# Tuning a minibinder against a DUF1569 protein

The target is a DUF1569 domain-containing protein from Mucilaginibacter. Its binding site is a largely hydrophobic helical stretch with neighboring loops, bordered by arginines. The binder is a 93-residue minibinder. All structures and outcomes here are computed predictions, not assay measurements.

Target sequence: MKSIFNTDNNAEIINRINQLSAISPAQWGSMDCAQMMAHCQLAMNMAFGNTKASRHWIGVLFGQIAKRRILKVKQLDRHMPAFVTLRVTDDCDFETEKRKFITIIQLALQKGEAGLVKYPHPYFGTFKSGEWAQLNWKHLDHHLRQFGA

Starting binder: VDEFEDALDGFDSSPEAFEAFLAFLDILGLSDLRKAYRILKAEYDALVRRHHHHSSSSSSSSSSDDDDKDMLDFFLRMLRIIADAIADEEAKQ

At the start, several binder side chains, including F11, F74, F75 and M78, gather around target W57. The binder's second helix sets F21 and F24 against target F62, while its third runs past target L61 and I65. Each candidate makes one or more swaps in the running best, which is initially this design.

## 1. F11->Y/E19->I/K35->R/F74->L

With these four swaps, predicted binding goes down. The candidate has no reliable pose, so only the old contacts offer clues. Binder E19 had a salt bridge with target R87 that isoleucine cannot make, and F11 and F74 both lay against target W57. Arginine at binder position 35 also retains a positive charge that sat close to target R68.

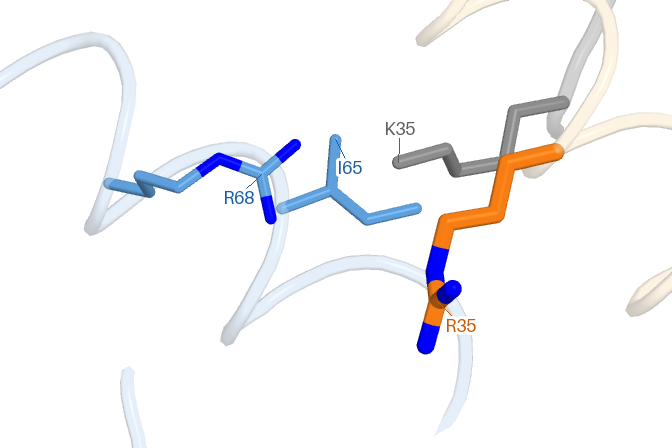
K35->R beside target I65 and R68, with the old side chain gray, the new one orange and target residues blue. Here and below, any dashes link polar atoms that lie close in one sampled model; the text counts only contacts that most of the models share.

## 2. E16->K/I27->D

This pair gives a poorer predicted binder than the running best, with no dependable placement. Binder E16 rested on target V84, and I27 on target A66, I70 and P81. Burying a charged aspartate among those nonpolar residues is plausibly costly, though the charge reversal at 16 may contribute.

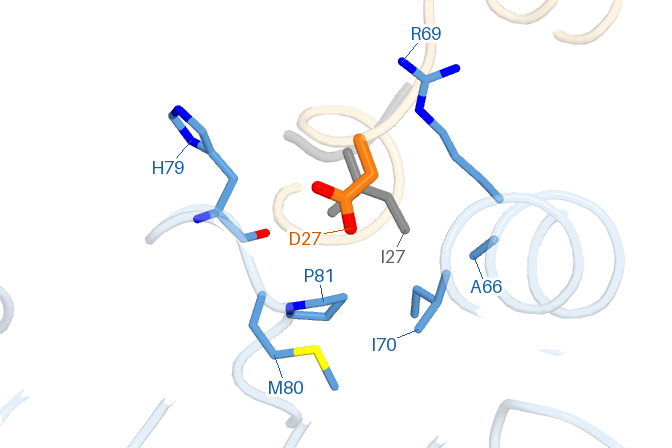
I27->D overlaid on the earlier pose, near target A66, R69, I70 and P81.

## 3. E3->R/F4->K/A7->G/A20->Y

Modelled binding after these swaps is on par with the running best, which stays in place. The binder's first helix gives up a salt bridge to target R55 and most of its packing on W57, V60 and L61. Meanwhile, binder Y20 reaches target H56, I58 and T85 as well as Y123. Gains there may offset the losses.

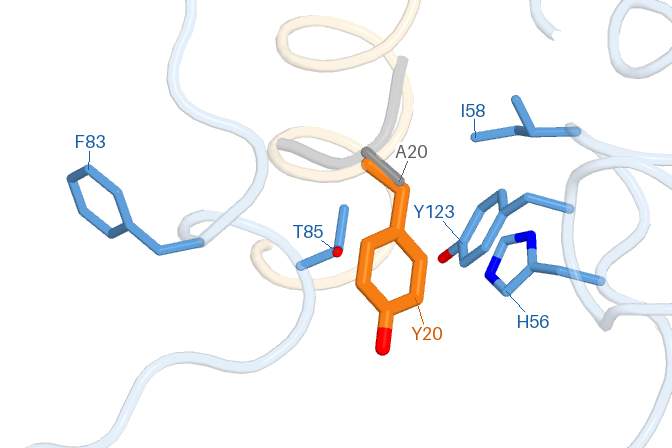
A20->Y among target H56, I58, F83, T85 and Y123.

## 4. E3->I/F24->T

The computed effect of this pair on binding is favorable. Binder I3 keeps contact with target V60 but drops the salt bridge to R55. Binder F24 spread across a broad patch, including target I58, F62 and F83; the smaller threonine touches F62 and hydrogen-bonds to Y123.

Elsewhere, binder D32 gains a salt bridge to target R68, and binder A17 and L40 meet target W57 and F62, respectively. Removing the bulky ring may let the helices settle differently, although neither swap is tested alone. Both carry forward.

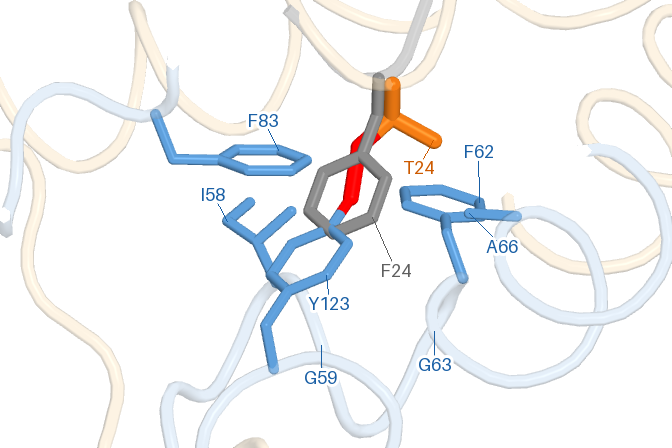
F24->T with target I58, F62, A66, F83 and Y123.

## 5. D12->N/A36->G

Predicted binding falls sharply with these two swaps, and no clear pose emerges. Binder D12 had a backbone hydrogen bond with target W57, which asparagine could in principle keep. Glycine at 36 removes the methyl group facing target F62 and may also loosen the binder's third helix.

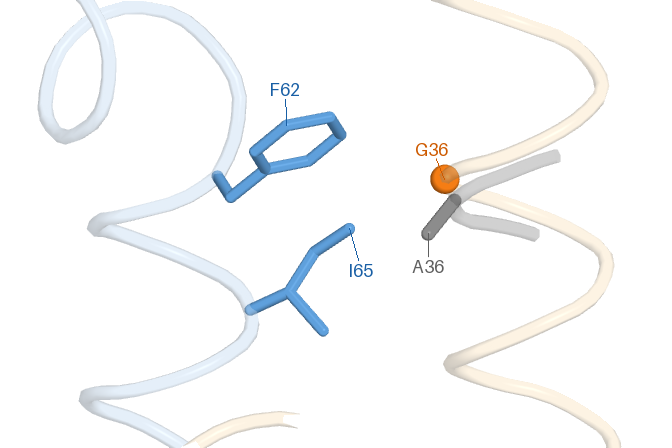
A36->G placed on the earlier pose, beside target F62 and I65.

## 6. E16->V/I27->M/L28->Y/F74->I

These swaps make what is expected to be a far poorer binder than the running best. Three alter hydrophobic contacts: binder I27 on target A66, I70 and M80, L28 on target I65, and F74 on target W57. The new arrangement is uncertain, but the result suggests that shape matters as well as greasiness.

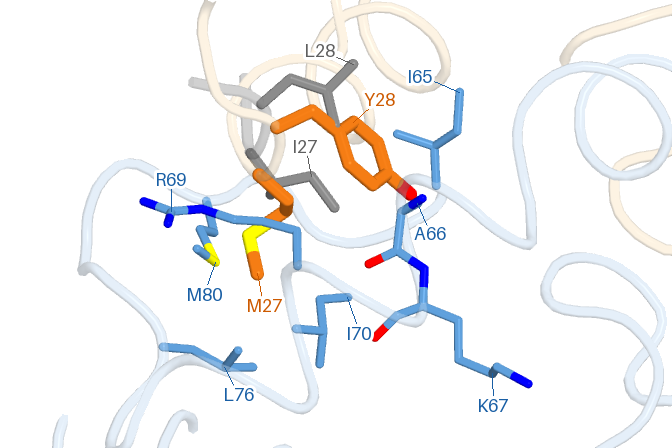
I27->M/L28->Y overlaid on the earlier pose, near target I65, A66, R69, I70 and M80.

## 7. F11->M/A36->I/F74->V/M78->L

Computed binding after this set is far worse than that of the running best, without a trustworthy pose. Three binder side chains around target W57 change at once, two of them losing aromatic rings. Isoleucine at binder position 36 may also crowd target F62, where alanine fitted.

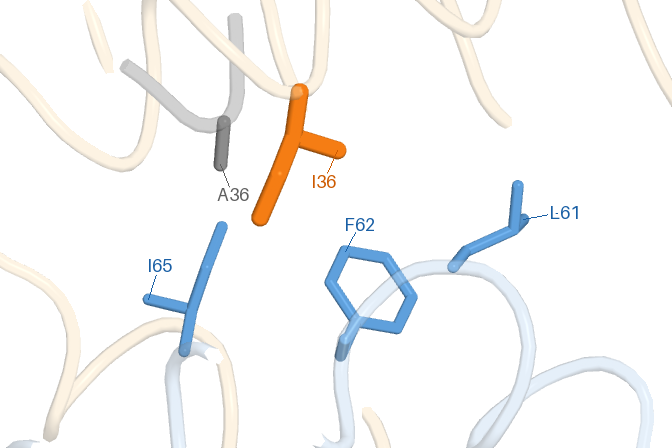
A36->I beside target L61, F62 and I65.

## 8. F4->L/A17->R/T24->I/D26->E

The predicted effect on binding is strongly unfavorable, and the new contacts are unresolved. Isoleucine lacks the hydroxyl that binder T24 offered target Y123. Arginine puts a long, charged chain where binder A17 sat against target W57. Either could hurt, as could the other two swaps.

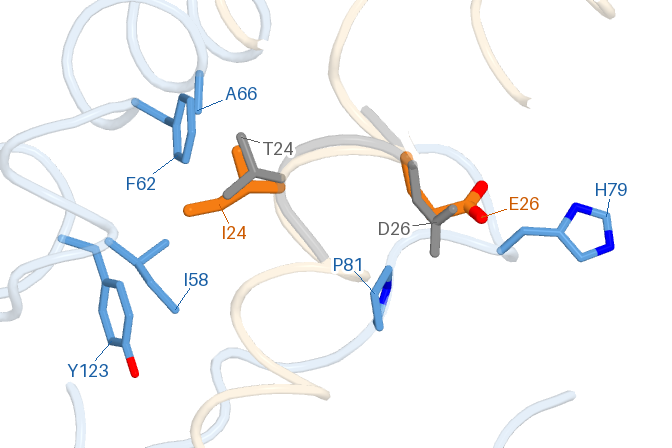
T24->I/D26->E with target F62, H79, P81 and Y123.

## 9. F21->D/A23->S/A36->M/L40->F

With these swaps, modelled binding drops steeply and the binder cannot be placed reliably. Binder F21, A36 and L40 all touched target F62. One becomes charged and two grow larger, which probably disrupts the fit around that ring. Serine also adds polarity where binder A23 met target P81.

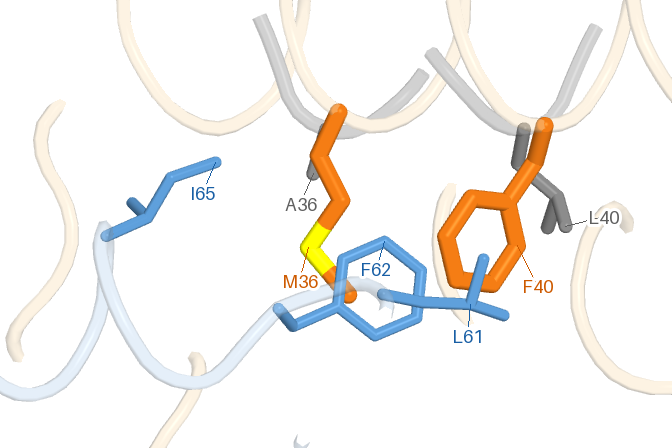
A36->M/L40->F laid onto the earlier pose, with target L61, F62 and I65.

## 10. G29->V

This single swap yields a far better predicted binder than the running best. Binder G29, in a loop, only grazed target R69. Valine packs against it, and binder D32 gains a salt bridge to the same arginine, although binder I27 loses its backbone hydrogen bond there.

Arginine has a hydrocarbon stem beneath its charged tip, so valine may support the stem while aspartate pairs with the tip. Replacing glycine could also steady the loop. Here the credit belongs to one swap, and V29 carries forward.

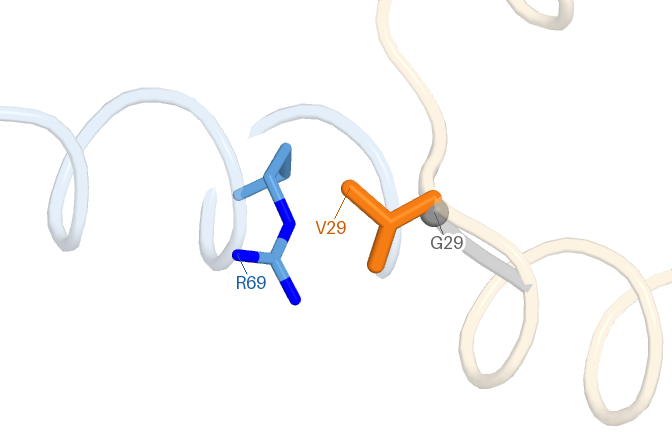
G29->V beside target R69.

## 11. A17->N/I86->V

Predicted binding after this pair is worse than that of the running best. Binder N17 keeps contact with target W57 and adds a hydrogen bond to H56. However, binder A20, A23 and T24 lose their packing on target I58, F83 and F62, respectively, which may outweigh the gains. Binder position 86 has no lasting target contact either way, so any effect there is probably indirect.

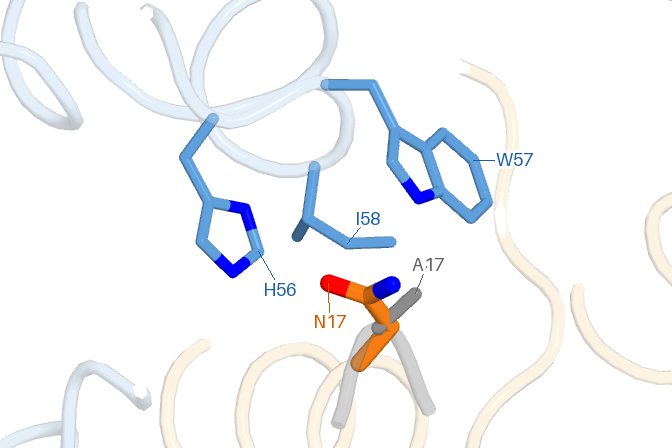
A17->N with target H56, W57 and I58.

## 12. A20->L/E43->T

The modelled effect of these swaps on binding is strongly unfavorable. Binder A20 lay against target I58, while E43 only brushed target L61. Leucine adds bulk and threonine is less suited to a helix, but with no credible new pose, the contacts do not explain the drop.

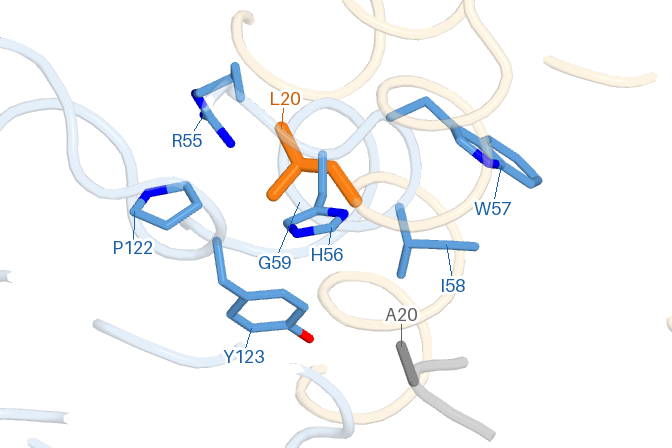
A20->L overlaid on the earlier pose, near target H56, W57, I58 and Y123.

## 13. E16->D/L40->W

Computed binding goes down a long way with this pair, leaving the pose uncertain. Aspartate shortens the binder side chain that reached target V84. Tryptophan is much larger than binder L40 and may not fit beside target F62, in keeping with the earlier candidate carrying phenylalanine there.

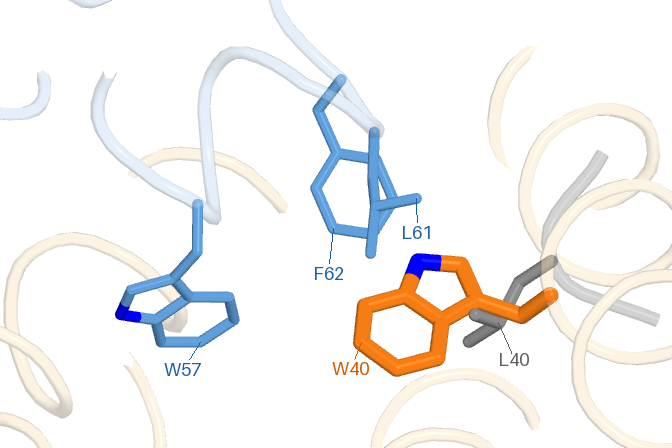
L40->W beside target W57, L61 and F62.

## 14. E19->H/A20->P/L40->Y/F74->L

This combination is expected to bind far more poorly than the running best. No convincing complex emerges, and there are several suspects. The binder loses the glutamate paired with target R87 and a ring against target W57. It also acquires a proline within a helix and, once again, an aromatic residue at 40.

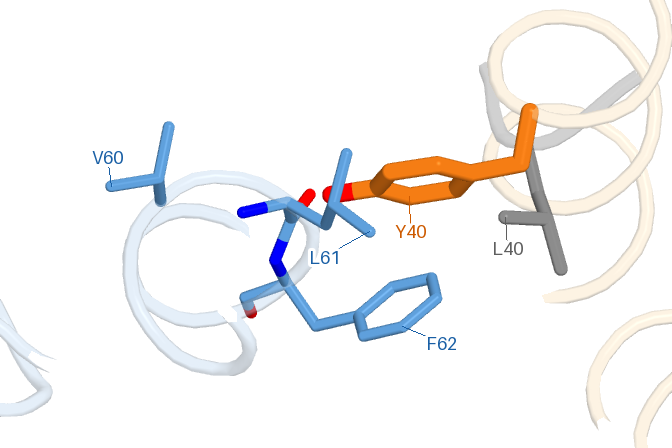
L40->Y placed on the earlier pose, with target V60, L61 and F62.

## 15. G10->A/V29->I

Modelled binding after these swaps is far worse than that of the running best, with no settled pose. Each adds just one carbon. Binder G10 hardly reached target W57, but may allow a loop shape that alanine resists. Alternatively, isoleucine may fit target R69 less well than valine does.

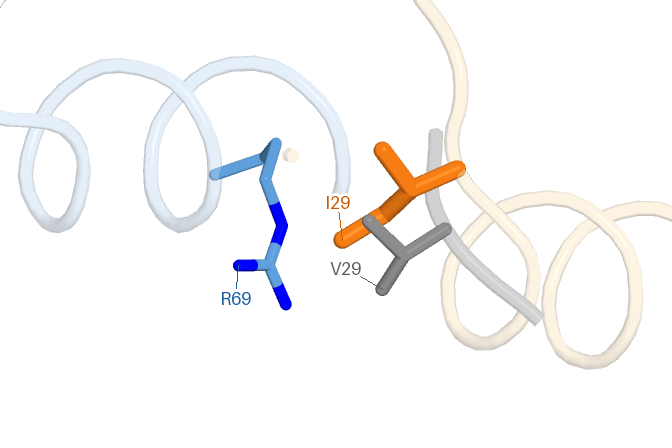
V29->I laid onto the earlier pose, beside target R69.

## 16. G10->L/F11->Y

The computed effect on binding is heavily unfavorable. Both swaps lie in the binder loop beside target W57, and their new contacts cannot be assigned. A second setback on replacing G10 fits the idea that this loop needs glycine's flexibility, though neither candidate isolates it.

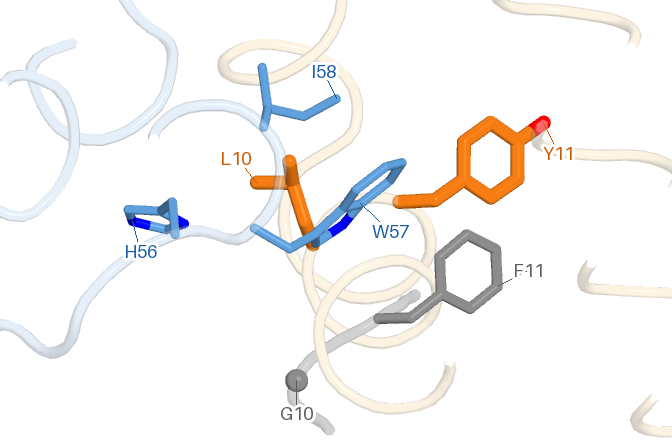
G10->L/F11->Y overlaid on the earlier pose, near target H56, W57 and I58.

## 17. F4->H/D26->S

Predicted binding stays about the same with this pair, and the running best is unchanged. Binder position 4 lets go of target V60 and L61, while position 26 trades packing on target P81 for a glancing touch of H79. Those contacts appear dispensable, echoing the earlier candidate with lysine at 4.

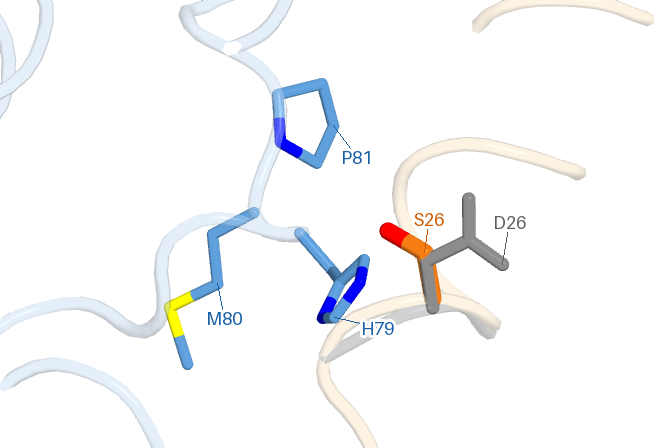
D26->S with target H79, M80 and P81.

## 18. F11->Y/D12->P/A20->L/K35->E

These four swaps give a better predicted binder than the running best. Binder E35 still rests on target I65, but replaces a like-charge encounter with target R68 with a salt bridge. Binder L20 extends beyond target I58 to H56, F83 and Y123. At target W57, binder P12 supplies packing in place of a backbone hydrogen bond, while Y11 makes only faint contact.

All four carry forward, with no single swap proven responsible. Both Y11 and L20 appeared in earlier losing candidates, so the accompanying swaps evidently matter.

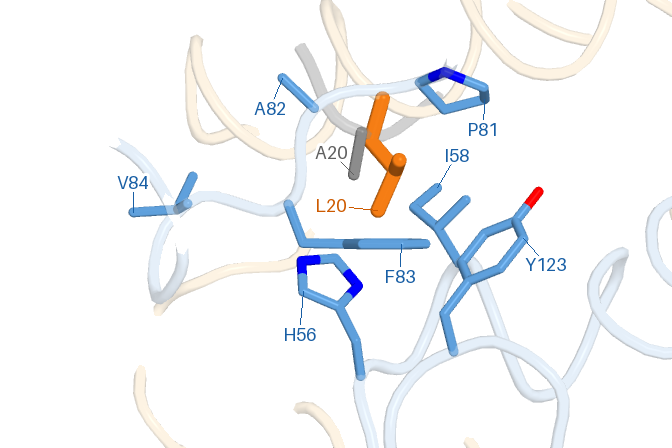
A20->L among target H56, I58, F83 and Y123.

## The final design

The overall best is candidate 18, carrying E3->I/F11->Y/D12->P/A20->L/F24->T/G29->V/K35->E. Its predicted binding is far better than the start's, and its interface is modelled with confidence.

Final binder: VDIFEDALDGYPSSPEAFELFLATLDILVLSDLREAYRILKAEYDALVRRHHHHSSSSSSSSSSDDDDKDMLDFFLRMLRIIADAIADEEAKQ

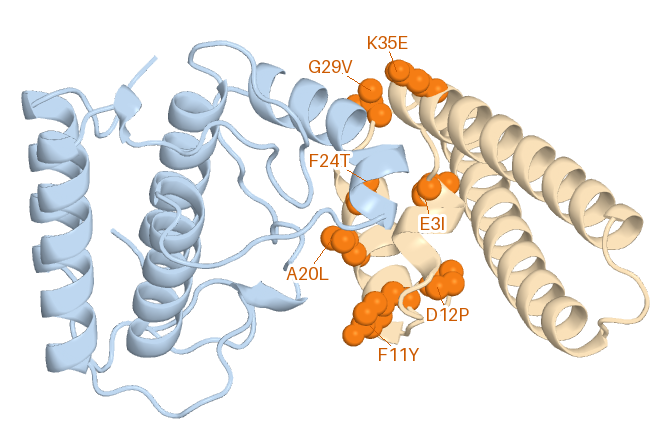
The final complex, with the target pale blue, the binder pale orange and side chains that differ from the start as orange spheres.

## What this target wants

The predictions favor closely fitted nonpolar packing around two target rings. Target W57 is met by binder P12, A17, F74, F75 and M78, and target F62 by binder F21, T24, A36, L40 and I82. Binder I27, L28 and I39 continue that cover along the target helix. Near target Y123, the favored combination is a small hydrogen-bonding threonine at binder position 24 and a larger hydrophobic leucine at 20.

At target R68 and R69, the predictions favor acidic partners at binder positions 32 and 35, with valine at 29 against R69. That valine is the only improvement traced to a single swap. Binder positions 4 and 26 appear more forgiving.

The cautions are less certain, because they come from combined swaps. The predictions favor keeping glycine at binder position 10, alanine at 36 and the glutamate at 19 that pairs with target R87. They argue against putting charge at binder positions 21 or 27, trading F74 for an aliphatic side chain, or forcing an aromatic ring into position 40.